Biochemist: The target is the bacterial epoxyqueuosine reductase QueH: MKLLLHTCCGPCTIYPLDKIREEAMDVTGYYYNPNIHPYSEWLKRRETLENYAREKDFRLIVDEDYPLEEFLRSVVHRESVRCSYCYAMRLRRAAKVARKGKFDCFSSTLLVSPFQKHDLIKEIGEAVAKETGIPFYYADFRPGYKEAASRSRELGMYRQQYCGCIYSEKERYYKKPGK

The starting minibinder is: GILSNIPGMSAEERIDAWVYLELRLHSAENANRGGEYDAEMAEIEADLHELLRLMTEDEFLRAFREVAEVIHDGEEAVERRAAELARRLARFLN

All structures and binding outcomes here are computed predictions, not experimental measurements.

The first step makes E22A, E57P and H72N. Binder Glu22 forms a salt bridge with target Arg92, Glu57 touches target Val81 and Ser84, and His72 hydrogen-bonds to the target's Lys130 backbone. How does the interaction change?

Structural biologist: It is predicted to be greatly diminished, with no reliable placement of the binder. Losing the salt bridge and putting proline in a helix could both contribute.

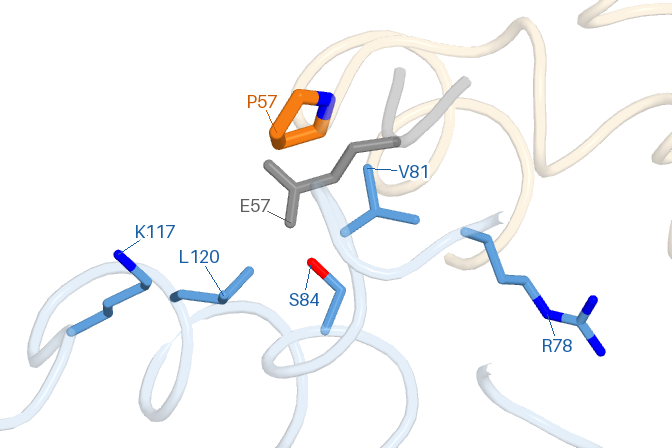
E57P near target Val81 and Ser84, with the old side chain gray, the new one orange and target residues blue. Dashes in these pictures mark polar contacts in a single prediction; some don't hold up in repeat predictions, and the text doesn't count them.

Biochemist: Next come M55F, L61I and H72Y. Binder Met55 makes a backbone hydrogen bond with target Arg78, Leu61 lies against target Leu120 and Ile124, and His72 meets target Lys130. Is binding predicted to strengthen or weaken?

Structural biologist: To weaken, and the pose is uncertain. The larger rings or isoleucine's branching near the backbone may fit poorly.

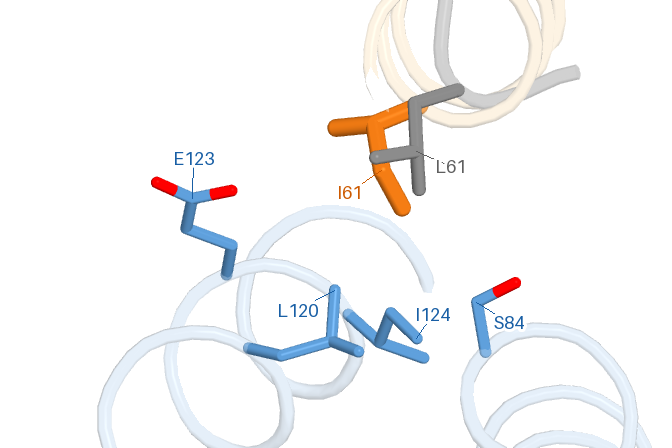
L61I beside target Leu120 and Ile124.

Biochemist: Take R53P, F60Y and R65L. Binder Arg53 touches target Val76 and His77, Phe60 rests on target Ser84, Tyr85 and Ala88, and Arg65 pairs with target Glu123. Is binding increased, decreased or unchanged?

Structural biologist: Predicted binding is sharply decreased, leaving no trustworthy contacts. Tyrosine may bury a hydroxyl without a partner, while leucine cannot keep the charge pair.

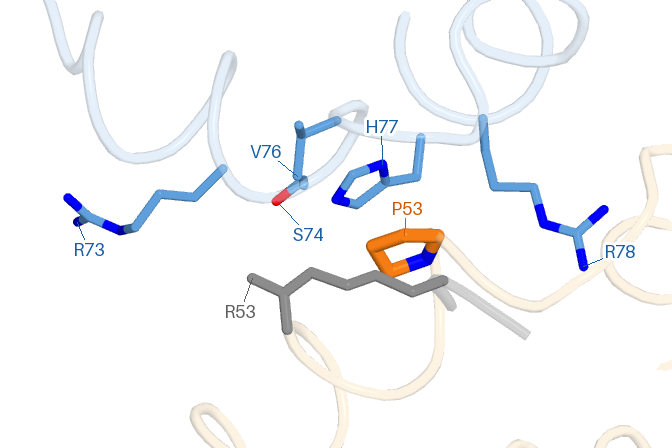
R53P beside target Val76 and His77.

Biochemist: Now H49R, L52G and E57D. Binder His49 hydrogen-bonds to target Glu70 and Ser74, Leu52 contacts target Ser74, Arg78 and Tyr85, and Glu57 reaches target Val81 and Ser84. Harmful or helpful?

Structural biologist: Harmful to the modelled complex, which has no dependable pose. Glycine removes leucine's packing surface and may loosen the binder's second helix, though its effect isn't isolated.

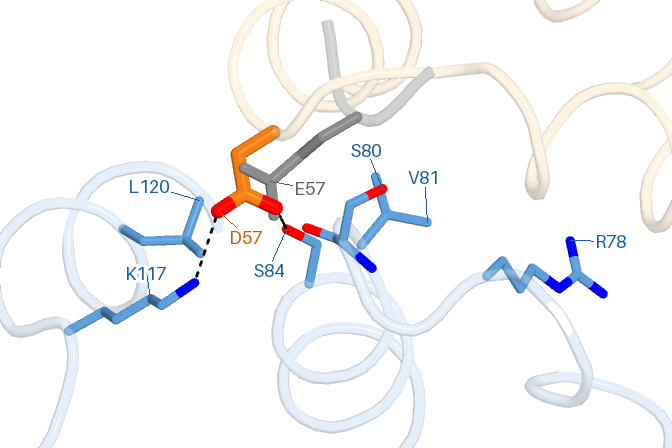
E57D near target Val81 and Ser84.

Biochemist: E57T, F60V and A68K all fall in the binder's third helix. Glu57 and Phe60 meet the target around Ser84, and Ala68 sits against target Ala127 and Glu131. What happens to the interaction?

Structural biologist: It is computed to be much diminished, with no clear docking. Valine may underfill phenylalanine's space, and lysine may crowd alanine's.

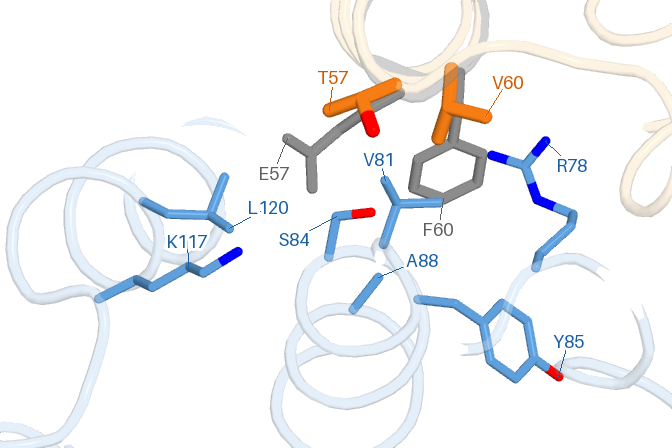
E57T and F60V overlaid on the earlier pose, near target Val81, Ser84, Tyr85 and Ala88.

Biochemist: Consider H49P, L52Q and L54G. Binder His49 bonds to target Glu70 and Ser74, Leu52 touches target Ser74, Arg78 and Tyr85, and loop residue Leu54 grazes target Arg78. Stronger or weaker?

Structural biologist: Predicted stronger, so this replaces the starting design as the baseline. Pro49 nestles against target Arg73 and Ser74, Gln52 contacts target Tyr85 and makes a backbone hydrogen bond with it, and Gly54 has no lasting contact. Proline's compact ring may suit that surface, but no single mutation can take the credit.

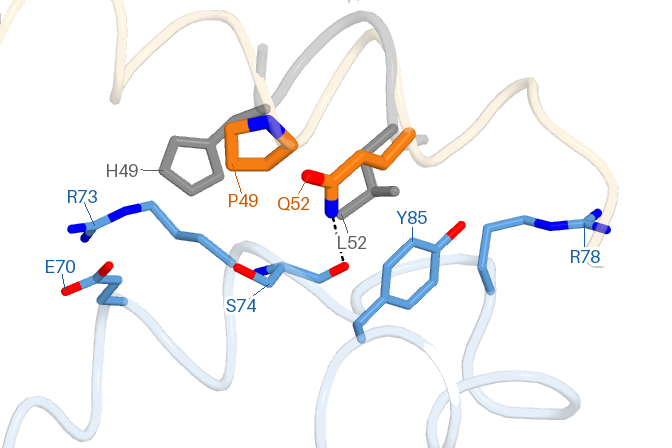
L52Q and H49P near target Arg73, Ser74 and Tyr85.

Biochemist: On that baseline come M55W, F60Y and A68H. Binder Met55 now brushes target Arg78 and Tyr85, Phe60 covers target Ser84, Tyr85 and Ala88, and Ala68 meets target Ala127 and Glu131. How would you classify the effect?

Structural biologist: Predicted binding is greatly decreased, and the binder's position is unresolved. All three side chains grow, so crowding is plausible.

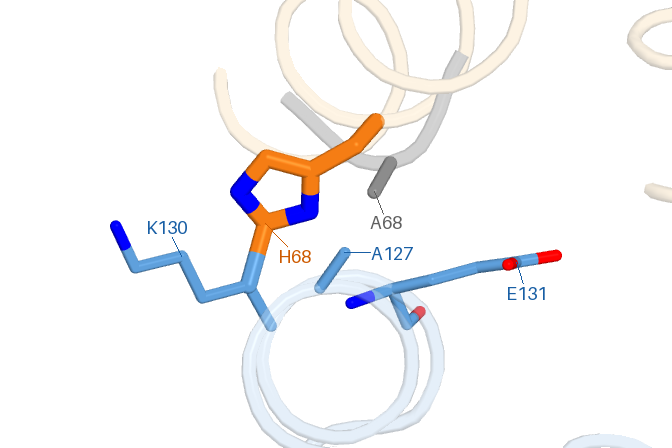
A68H beside target Ala127 and Glu131.

Biochemist: What about E69R, I71R and H72F? Binder Glu69 forms a salt bridge with target Lys130, which His72 also touches, and Ile71 leans on target Glu131. Do they help or harm?

Structural biologist: They harm the predicted complex severely, leaving no credible pose. Arginine at 69 may repel target Lys130, and phenylalanine lacks histidine's hydrogen-bonding groups.

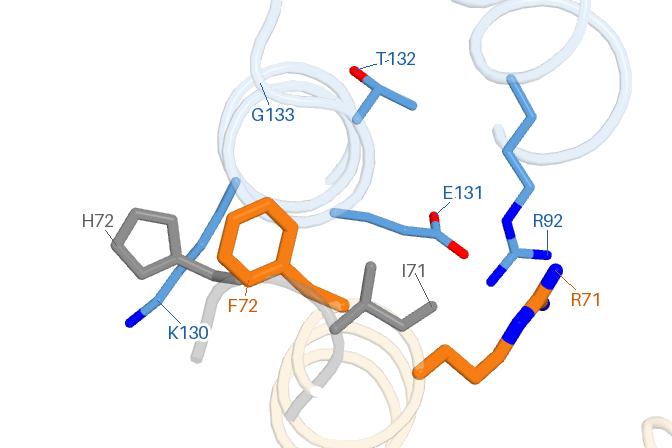
H72F and I71R near target Lys130 and Glu131.

Biochemist: This step combines H26Y, Q52L and A68G. Binder His26 has no persistent target contact, Gln52 engages target Tyr85, and Ala68 touches target Ala127 and Glu131. How is the interaction altered?

Structural biologist: It is predicted to diminish. Tyr26 finds no stable partner, Leu52 contacts target Ser74 and Tyr85, and Gly68 only skims the surface. Binder Phe60 also loses its packing against target Tyr85, as does Glu69 against target Lys130. Removing alanine's methyl may unsettle the third helix.

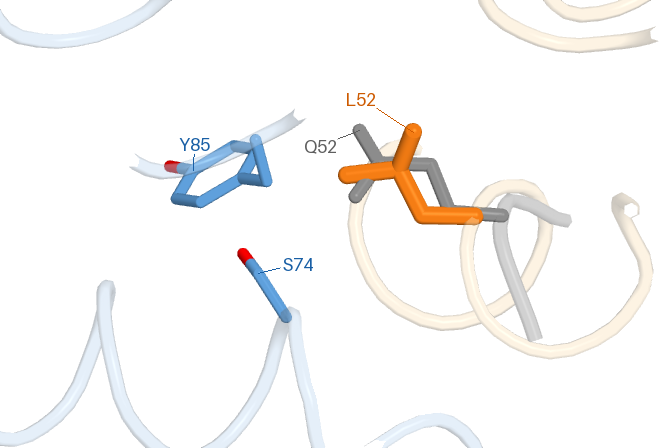
Q52L beside target Ser74 and Tyr85.

Biochemist: Q52L returns with D58E and E69W. Binder Gln52 engages target Tyr85, Asp58 has no consistent target contact, and Glu69 pairs with target Lys130. Is binding expected to strengthen or weaken?

Structural biologist: It is expected to strengthen greatly, and all three mutations enter the baseline. Leu52 lies against target Ser74 and Tyr85 and makes a backbone hydrogen bond with target Arg78. Glu58 remains unengaged, while Trp69 rests on target Lys130. Covering lysine's hydrocarbon stem with a broad ring may outweigh the lost salt bridge. Since Q52L also appears in the previous step, its companions evidently matter.

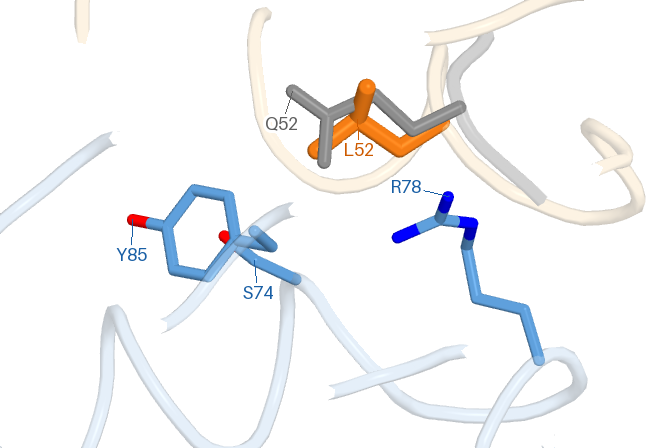
Q52L with target Ser74, Arg78 and Tyr85.

Biochemist: Next are P49E, L52G and F64A. Binder Pro49 touches target Arg73 and Ser74, Leu52 has the contacts just described, and Phe64 spans target Ala88, Arg92, Ile124, Ala127 and Val128. Increased, decreased or unchanged?

Structural biologist: Computed binding is heavily decreased, with no convincing arrangement. Cutting back both leucine and phenylalanine probably strips away much of the nonpolar packing.

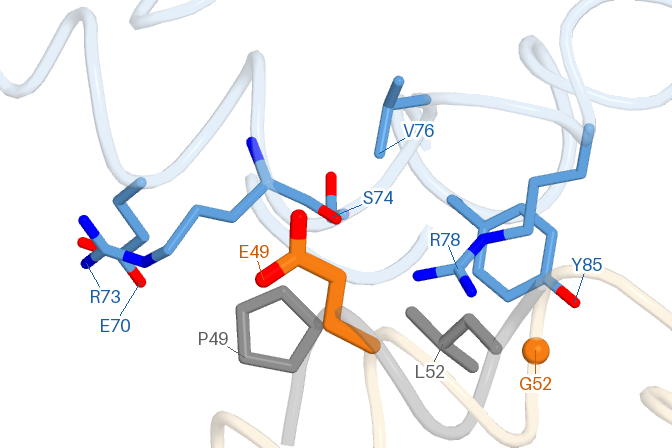
P49E and L52G near target Arg73, Ser74 and Tyr85.

Biochemist: Then E22Q, L52F and A68V. Binder Glu22 pairs with target Arg92, Leu52 sits by target Ser74, Arg78 and Tyr85, and Ala68 faces target Ala127 and Glu131. Helpful or harmful?

Structural biologist: Very harmful in the prediction, and the new contacts can't be read reliably. Glutamine lacks the salt bridge's charge, and the two larger side chains may not fit.

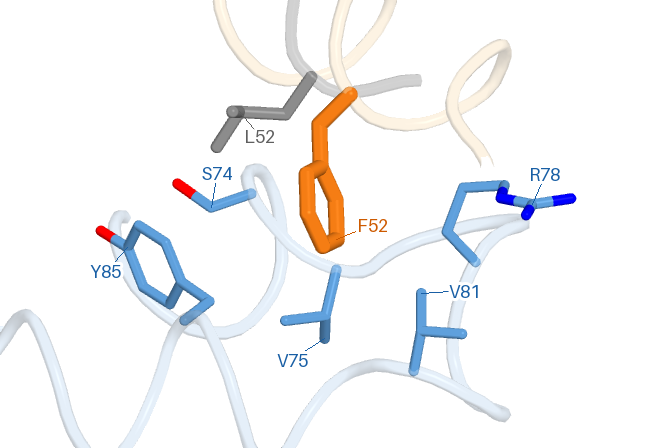
L52F near target Ser74, Arg78 and Tyr85.

Biochemist: Take E22R, R53F and M55R. Binder Glu22 pairs with target Arg92; in the binder's loop, Arg53 touches target His77 and Met55 has a backbone hydrogen bond with target Arg78. How does the interaction respond?

Structural biologist: The modelled interaction is greatly diminished, without a settled pose. The new arginines could be repelled by target Arg92 and Arg78.

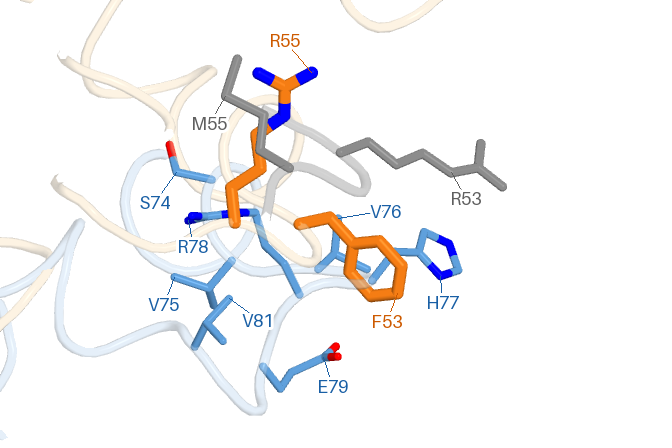
R53F and M55R overlaid on the earlier pose, near target His77 and Arg78.

Biochemist: Now D47E, L52I and W69E. Binder Asp47 has no regular target partner, Leu52 meets target Ser74, Arg78 and Tyr85, and Trp69 covers target Lys130. Does predicted binding strengthen or weaken?

Structural biologist: It is predicted to weaken greatly. Glu47 stays unengaged, Ile52 keeps only target Tyr85, and Glu69 restores the salt bridge with target Lys130. Binder Arg53 gains a backbone hydrogen bond with target Arg78, and Glu57 gains contact with target Ser84. These additions apparently cannot replace leucine's fit, tryptophan's ring, or both.

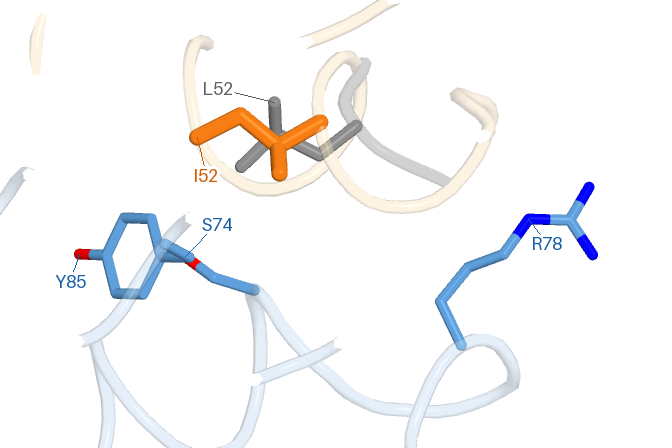
L52I beside target Ser74, Arg78 and Tyr85.

Biochemist: Consider E22M, E29D and E57R. These binder glutamates form salt bridges with target Arg92, Lys96 and Lys117, respectively, and Glu57 also touches target Val81 and Leu120. How do you classify this step?

Structural biologist: Predicted binding is strongly decreased, and the docking is uncertain. Removing one acid, shortening another and reversing the third's charge probably spoils the match to these basic target residues.

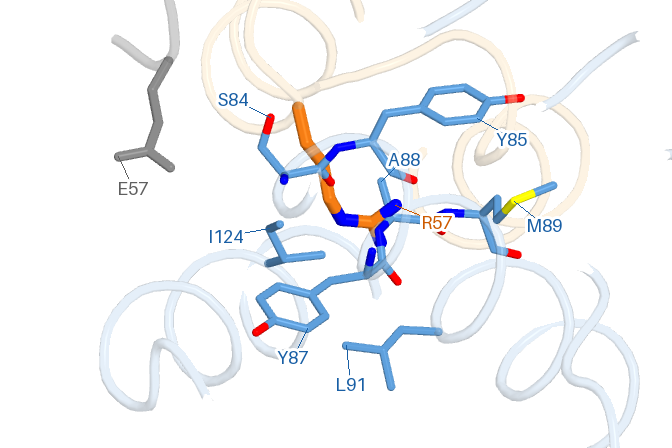
E57R overlaid on the earlier pose, with target Ser84, Tyr85 and Ala88.

Biochemist: Which design is best overall?

Structural biologist: The baseline from the tenth step, predicted to bind far better than the start, with a confidently modelled interface. It carries H49P, L54G, D58E and E69W, with Leu52 restored: GILSNIPGMSAEERIDAWVYLELRLHSAENANRGGEYDAEMAEIEADLPELLRGMTEEEFLRAFREVAWVIHDGEEAVERRAAELARRLARFLN

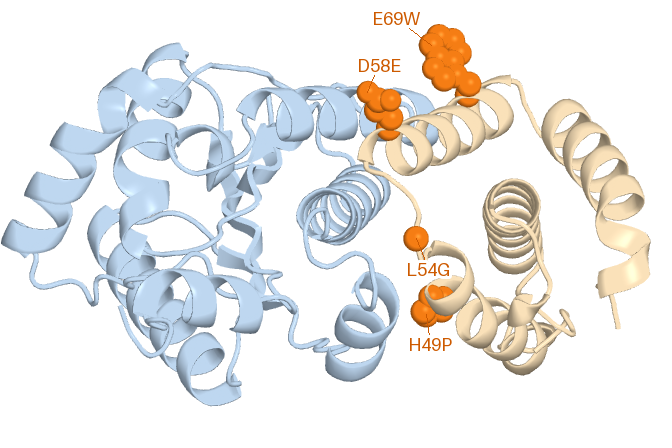
The final complex, with the target pale blue, the binder pale orange and side chains that differ from the start as orange spheres.

Biochemist: What does this target want from a binder?

Structural biologist: Mutations come in groups here, so individual preferences are inferences. The predictions favor a nonpolar center of binder Phe60, Leu61 and Phe64 against the target helices bearing Ala88 and Ile124, with a small alanine at 68. Around it, they favor binder glutamates at 22, 29 and 57, facing target Arg92, Lys96 and Lys117.

At one end, they favor compact Pro49 and Leu52 beside target Ser74, with binder Arg53 and Met55 engaging the target loop at His77 and Arg78. At the other, they favor aromatic Trp69 and hydrogen-bonding His72 at target Lys130, with Ile71 against target Glu131.

They disfavor combinations that remove or reverse those negative charges, shrink the central phenylalanines, add a hydroxyl at 60, make position 68 larger or smaller, or exchange Leu52 for glycine, isoleucine or phenylalanine.